# Substitutions in a nanobody directed at dihydrofolate reductase

A glutamate on one strand of dihydrofolate reductase from Planctomycetota marks the site considered here, with hydrophobic residues beside it and a proline-containing, arginine-rich loop nearby. The binder is a 123-residue nanobody. All structures and outcomes below are computed, with predicted complexes assessed at their interfaces, and none is measured.

Target sequence: MTRVSLIVAMGTSRVIGNEGEIPWNLPADLAYFKKITMGHPIVMGRKTYESIGRPLPGRRNIVLSRTQSLIPGVELFSSVKEVIEAFSEEEIFIIGGGQIYETFLSCVETIYLTEVAGDFQGDAFFPELDLEEWEEISRRDRFADEKNQHDCCFRVLKRISASI

Starting nanobody: QVQLQESGGGLVQPGGSLRLSCAASGDLSGDAQVGWYRQAPGHQRELVAVKYPGDRSNYTESVKGRFTISRDNARKMVYLQMNSLKPEDTAVYYCNALELPDDGGQGRIYNYWGQGTQVTVSS

Structure prediction before any mutation:
């Protein structure tokens, strides 16, 4: 069974991007992203891949796209079902963007959420979560410093089981 | 350092088959993405078959159903079985390996190429 996790950093209004770029510069969040995803398949949309500009090392790079073009270093899949079936017994990470988050959200068991303090302008957003469906199992606040100019909070949310 | 060496090219009639082999020397990771490119005279080199980590492979449309990429990690070999060959498959075929190691944050991508082997499909 494939375990589907999601990792996202968002601003106060759920902003995740602006004109193909992340609105903030937080090396600590990038380090966290690398730590959490390393050694696991990462799943993204074509726009997110284009923003990164190259395959990320140490991880299988998966792009969900309906095109048939081959991209060196990237595995192309055309559907959620294909991805889920290909990675049985593995943990995979959904890394964005907004459309891909929305497409996979019903399959996600665990969300690694970085909340970035600040009101950022953006054109890409993380979907609203029904907070009754998610339990916070970890929380760590981090104050801004000379290299990380925004306070942030690293939260881990787990999907609440339907049974009691 | 990884070195790749192709073999198995040659002259074959339309409808025939060839099997290309690629020997990898050095420390090629089992997690490397391996593939075959081809380059016809006057054309750009194109990726025609790729084998990802695990058991997934993919092919460019013009060769789907005719070509099969495979890998033997124990023997450090990559193969391309080419069936139902057509004159338009005539090209130099190159073995390729691409590594995306976790190198402590350097983010290097290692791209290895063979010297190429000629495949000619002609009546």
């Amino acid at each position: 069974m494939t375990r589907v996790s999601l990792i996202v950093a968002m601003g106060t209004s759920r902003v995740i991007g602006n004109e193909g770029e992340i609105p903030w510069n937080l090396p600590a969040d990038l380090a966290y992203f690398k730590k959490i995803t390393m050694g696991h398949p990462i799943v993204m949309g074509r726009k997110t891949y284009e923003s990164i500009g190259r395959p990320l090392p140490g991880r299988r790079n998966i792009v969900l796209s309906r095109t048939q073009s081959l991209i060196p270093g990237v595995e192309l899949f055309s559907s959620v079902k294909e991805v889920i079936e290909a990675f049985s017994e593995e943990e995979i990470f959904i890394i964005g963007g907004g459309q891909i988050y929305e497409t996979f959200l019903s399959c996600v068991e665990t969300i690694y959420l970085t909340e970035v303090a600040g009101d950022f302008q953006g054109d890409a957003f993380f979907p609203e979560l029904d907070l009754e469906e998610w339990e916070e199992i970890s929380r760590r606040d981090r104050f801004a410093d000379e290299k990380n100019q925004h306070d942030c909070c690293f939260r881990v949310l787990k999907r609440i089981s339907a049974s009691i | 350092q990884v070195q790749l060496q192709e073999s198995g090219g040659g002259l074959v009639q339309p409808g025939g088959s060839l099997r290309l082999s690629c020997a990898a020397s050095g420390d090629l990771s089992g997690d490397a993405q391996v593939g075959w490119y081809r380059q016809a005279p006057g054309h750009q080199r194109e990726l025609v078959a790729v084998k990802y980590p695990g058991d997934r492979s993919n092919y460019t449309e013009s060769v789907k159903g005719r070509f099969t990429i495979s890998r033997d990690n124990a023997r450090k070999m990559v193969y391309l079985q080419m069936n139902s060959l057509k004159p338009e498959d005539t090209a130099v075929y190159y073995c390729n390996a691409l590594e995306l190691p976790d190198d402590g944050g350097q983010g290097r991508i290692y791209n290895y190429w063979g010297q190429g082997t000629q495949v000619t499909v002609s009546s």

Numbering is sequential along each chain and follows no antibody scheme. At the start, the binder's CDR2 lies against the target's V74–F77 stretch, which includes that glutamate, E75. CDR3 reaches the target's K34, M38 and R54–G58 loop, Q33 in CDR1 meets target G73, and framework L47 touches target L70. Each variant is made from, and compared with, the best design so far, called the template.

## 1. L100F

With L100F in CDR3, the modelled interface deteriorates sharply. The binder's leucine rests on target P55, and its backbone forms a hydrogen bond with the backbone of target G58. The variant cannot be placed with confidence, so its contacts are unknown. A rigid ring may be too bulky where the main chains approach so closely.

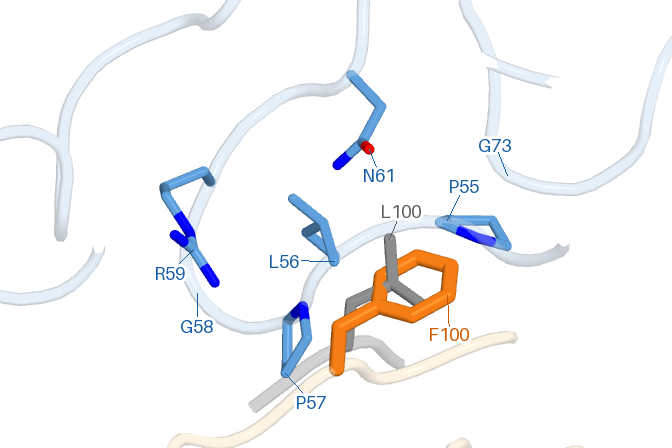
L100F near target P55, P57 and G58, with the old side chain in gray, the new one in orange and target residues in blue. Only one of the repeated predictions is pictured each time, with dashes for its possible hydrogen bonds; some don't hold up in repeat predictions, and the text doesn't count them.

## 2. L100Y

Predicted affinity decreases with L100Y, and no dependable pose emerges. Tyrosine offers a hydroxyl for hydrogen bonding but keeps the ring. Together, these aromatic substitutions suggest that the space beside target P55 better suits a smaller aliphatic side chain, and the template retains leucine.

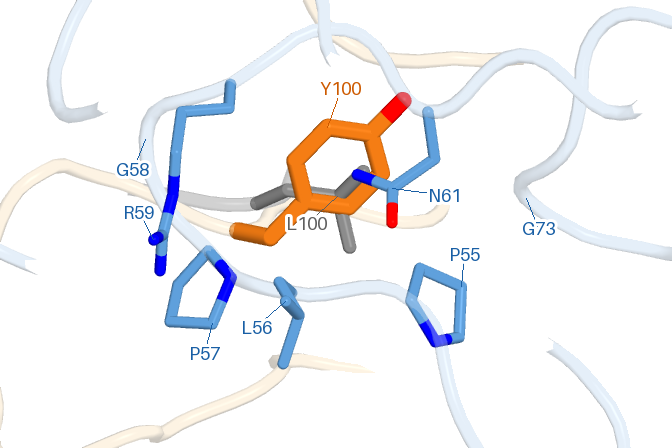
L100Y beside target P55, P57 and G58.

## 3. Y52R

The CDR2 substitution Y52R is predicted to diminish binding greatly. The binder's tyrosine lies against target V74 and E75, whereas the arginine variant has no reliable placement. Although arginine could in principle pair with E75, a flexible charged chain is probably a poor replacement for a flat packing surface.

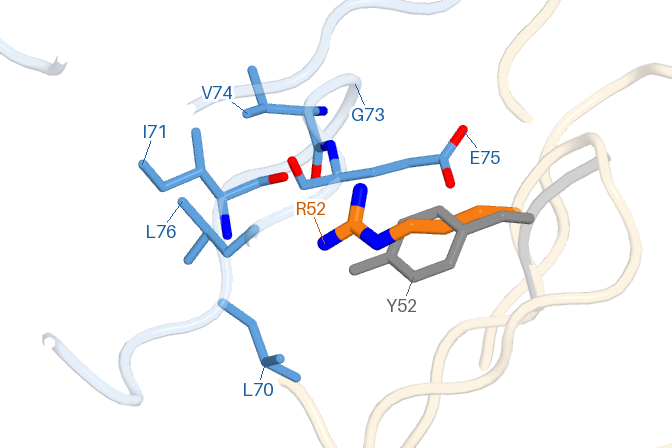
Y52R laid onto the template's pose, near target G73, V74 and E75.

## 4. G105Y

G105Y leaves predicted affinity essentially unchanged. At this CDR3 position, glycine and tyrosine alike only graze target K34. The added ring apparently finds little surface to cover, and the variant is not carried forward.

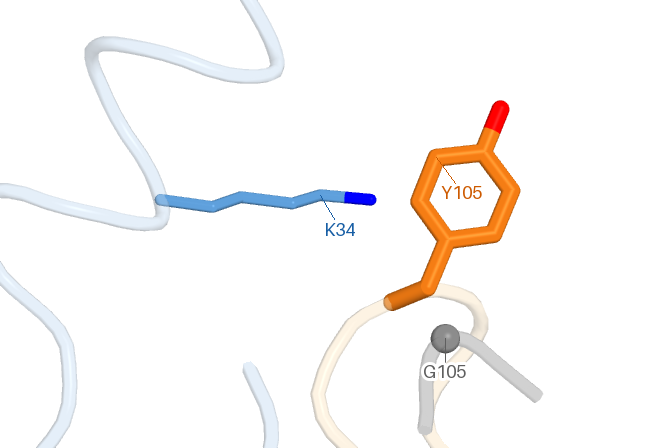
G105Y with target K34.

## 5. N58Y

The modelled interface deteriorates severely on making N58Y in CDR2. The binder's asparagine sits against target L70. A leucine might seem a good partner for an aromatic ring, but the variant yields no trustworthy pose. Crowding is a possible cause, though there are no new contacts to confirm it.

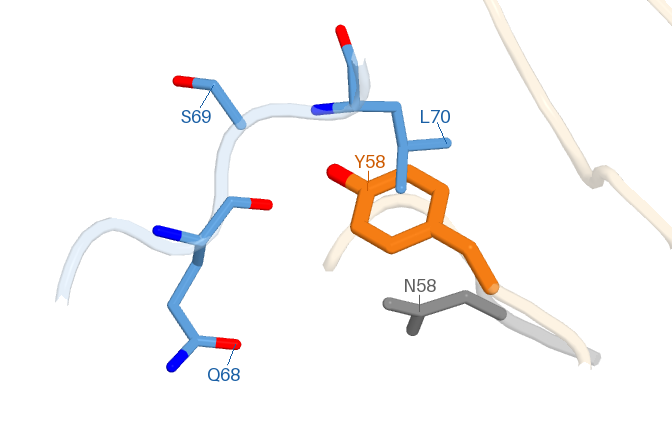
N58Y overlaid on the template's pose, alongside target Q68, S69 and L70.

## 6. R56Y

R56Y brings a large decrease in predicted affinity. This CDR2 arginine forms a salt bridge with target E75, hydrogen-bonds to the backbone of target L76 and leans on target F77. The variant's position on the target is uncertain, but neutral tyrosine cannot supply the charge pairing, which plausibly contributes to the loss.

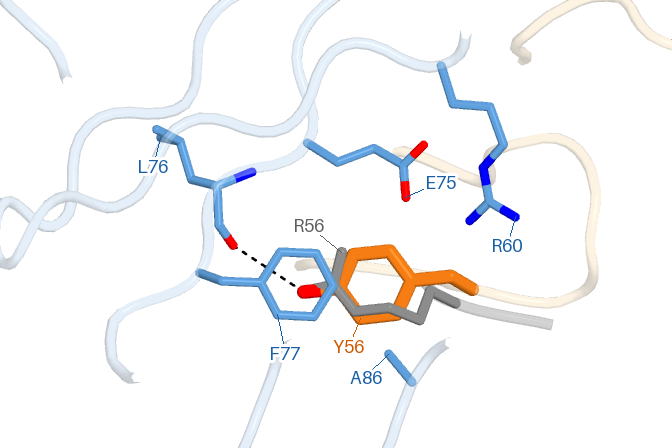
R56Y facing target E75, L76 and F77.

## 7. R56K

The conservative substitution R56K is predicted to diminish binding, and it gives no convincing pose. Lysine keeps the positive charge but lacks arginine's planar guanidinium group, which can donate hydrogen bonds in several directions. Charge alone therefore seems insufficient opposite target E75 and L76. The starting design remains the template.

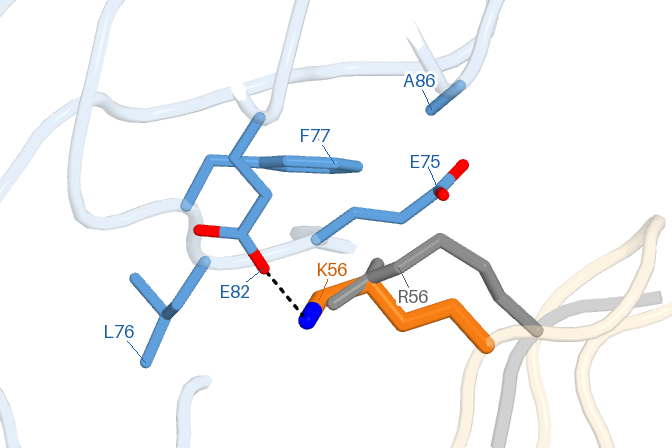
R56K among target E75, L76, F77 and E82.

## 8. G107E

With G107E in CDR3, the modelled interface improves. The binder's glycine reaches target R54 only through a backbone hydrogen bond. Glutamate adds salt bridges to target K34 and R54, placing a negative charge between basic side chains. This complementarity is a likely source of the gain, and the variant becomes the template.

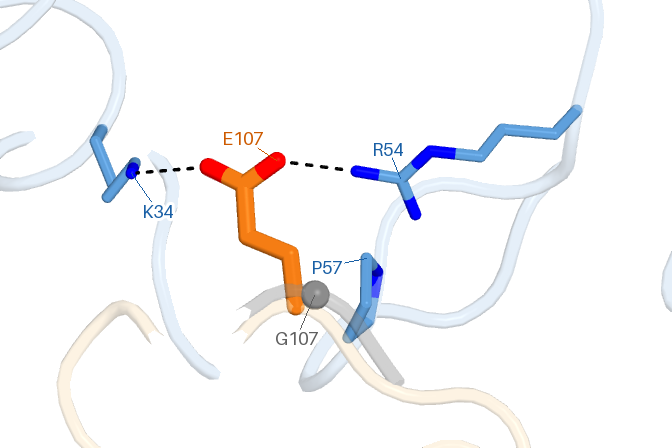
G107E with target K34, R54 and P57.

## 9. Y52F

Predicted affinity increases when Y52F is added. In the current template, the binder's tyrosine covers target V74 and E75 and also hydrogen-bonds to the V74 backbone. Phenylalanine gives up that bond but preserves the packing. Meanwhile, the binder's N58 leaves target L70 and gains a hydrogen bond to the backbone of target L76.

The ring thus appears to matter more than the hydroxyl, whose removal may let CDR2 settle more favorably along the strand. The template is now Y52F/G107E.

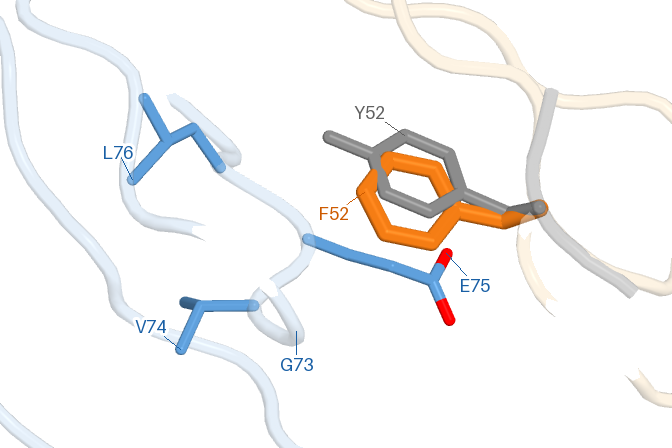
Y52F against target V74, E75 and L76.

## 10. E107W

E107W causes the modelled interface to deteriorate. Tryptophan keeps the backbone hydrogen bond to target R54 and spreads over the target's R54, L56 and P57, but the salt bridges to K34 and R54 disappear. A large ring seems less suited to this basic patch than a carboxylate, despite the added packing. Glutamate stays.

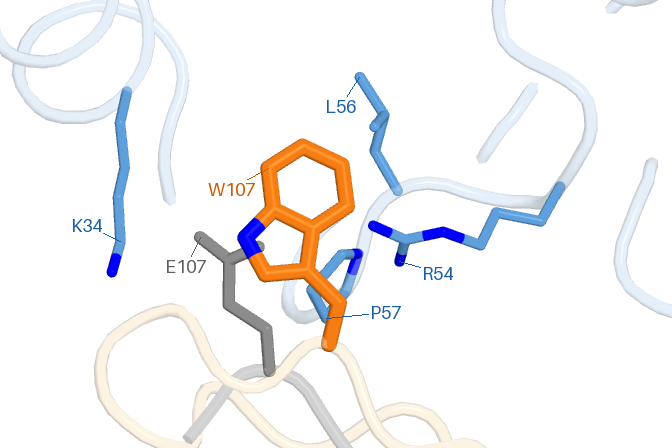
E107W near target K34, R54, L56 and P57.

## 11. R56Y

Made in the Y52F/G107E template, R56Y again decreases predicted affinity, and this time its contacts can be examined. The arginine here pairs with target E82 as well as E75. Tyrosine lies against target E75 and F77 and retains the hydrogen bond to the L76 backbone, but loses the salt bridges.

Elsewhere, the binder's N58 regains target L70, its L100 touches target P57, and its D102 pairs with target K34. These additions do not offset the loss, which supports a role for arginine's charge. The substitution is dropped.

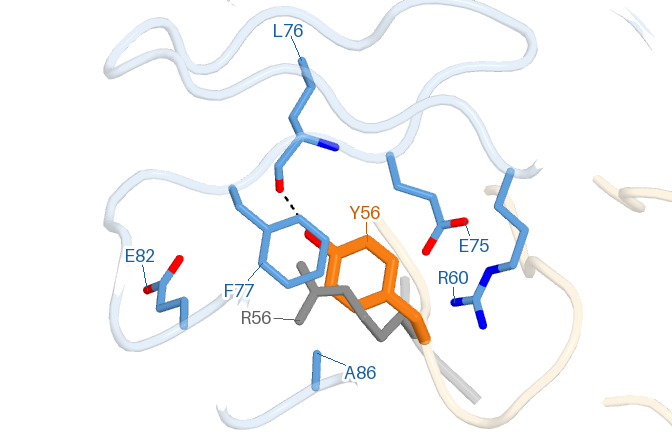
R56Y surrounded by target E75, L76, F77 and E82.

## 12. D102P

The modelled interface is about as good with D102P as without it. In the template, this CDR3 aspartate touches target M38 and no longer has the salt bridge to target K34 seen in the starting design. Proline contacts target G58 instead, and the binder's E107 loses its pairing with K34. Neither that pairing nor the aspartate appears essential, and the template stands.

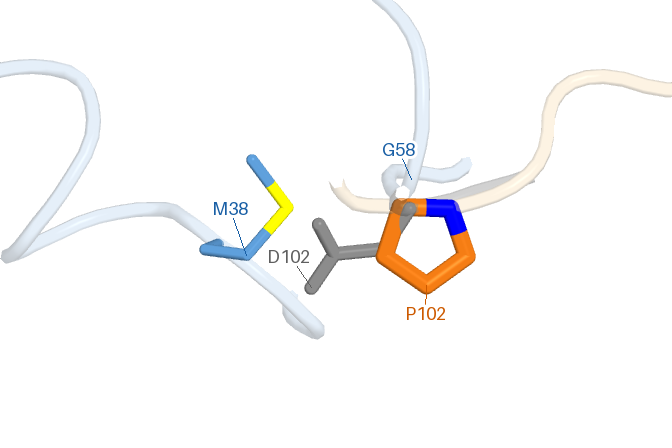
D102P next to target M38 and G58.

## 13. F52M

F52M is predicted to diminish binding drastically. The phenylalanine's contacts with target V74 and E75 give way to a complex that cannot be modelled reliably. Methionine is hydrophobic too, so the result suggests a need for the flat, rigid shape of an aromatic ring. Phenylalanine is retained.

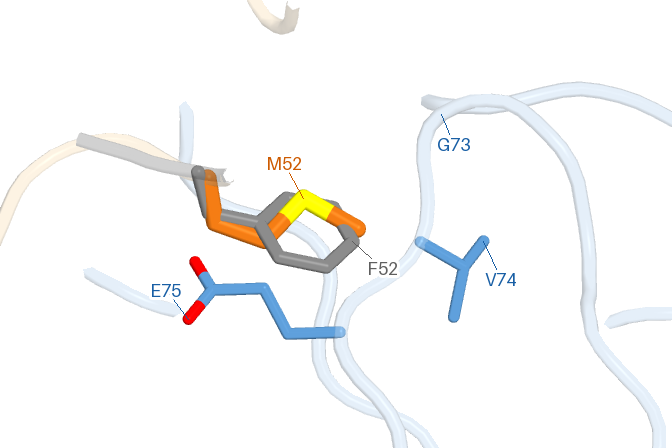
F52M near target G73, V74 and E75.

## 14. E107G

Reverting with E107G makes little difference to predicted affinity. Glycine preserves the backbone hydrogen bond to target R54 while giving up the salt bridges to K34 and R54. The contacts do not explain why glutamate helps on introduction yet is dispensable here. Its benefit may depend on the rest of the binder, which now carries F52. With no gain from reversion, E107 remains in the template.

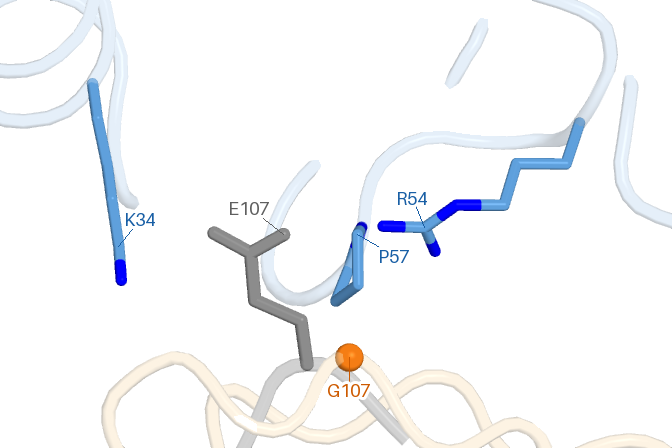
E107G with target K34, R54 and P57.

## 15. D102Y

D102Y is predicted to boost binding. Whereas the aspartate touches only target M38, tyrosine lies against both M38 and K34. The binder's L100 and E107 also come into contact with target P57, and E107 trades its salt bridge with target K34 for one with target R59.

An aromatic ring suits the nonpolar surfaces of methionine and the lysine stem, although the accompanying changes along CDR3 may share in the gain. Y52F/D102Y/G107E becomes the template.

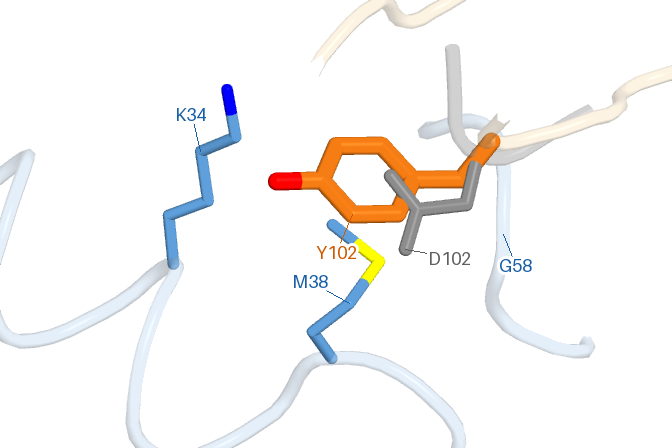
D102Y alongside target K34, M38 and G58.

## 16. F52R

Predicted affinity decreases steeply with F52R. No credible pose replaces the phenylalanine's packing against target V74 and E75. The result echoes Y52R in a different background and strengthens the inference that this position needs a ring, even with an acidic target residue nearby. The template is unchanged.

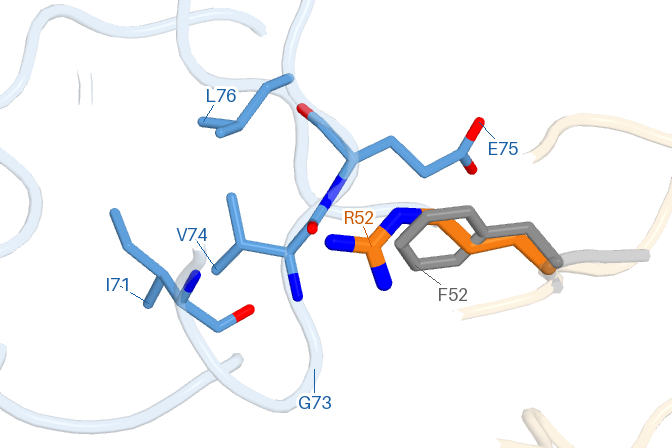
F52R superimposed on the template's pose, near target G73, V74 and E75.

## The resulting design

The best design overall is Y52F/D102Y/G107E. Its modelled interface improves greatly on that of the starting nanobody, although confidence in the predicted interface is only moderate.

Final nanobody: QVQLQESGGGLVQPGGSLRLSCAASGDLSGDAQVGWYRQAPGHQRELVAVKFPGDRSNYTESVKGRFTISRDNARKMVYLQMNSLKPEDTAVYYCNALELPYDGGQERIYNYWGQGTQVTVSS

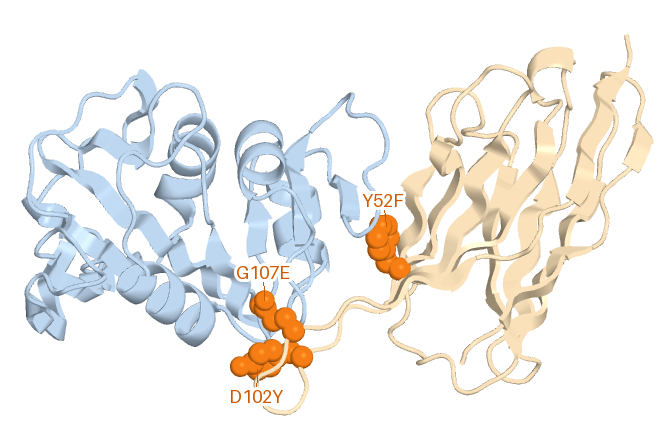
The whole final complex, with the target in pale blue, the binder in pale orange and side chains that differ from the start as orange spheres.

## What this target asks of a binder

Along the target's V74–F77 stretch, the predictions favor an aromatic ring at binder position 52, with phenylalanine ahead of tyrosine. They favor arginine at binder position 56, where it pairs with target E75 and E82, bonds to the L76 backbone and rests on F77. Asparagine at binder position 58 also reaches the L76 backbone. The binder's Q33, L47 and T60 contact the adjoining L70–G73 loop of the target, but their preferences are untested.

In CDR3, the predictions favor leucine at position 100, against target P55 and P57 with a backbone bond to G58, and tyrosine at position 102, over target K34 and M38. Glutamate at binder position 107 complements target R54 and R59, though glycine does about as well in one background.

The substitutions to avoid, on these predictions, are arginine or methionine at binder position 52, lysine or tyrosine at 56, tyrosine at 58, phenylalanine or tyrosine at 100, and tryptophan at 107. Added bulk is favored only selectively, and matching a side chain's charge or hydrophobicity appears insufficient without a suitable shape.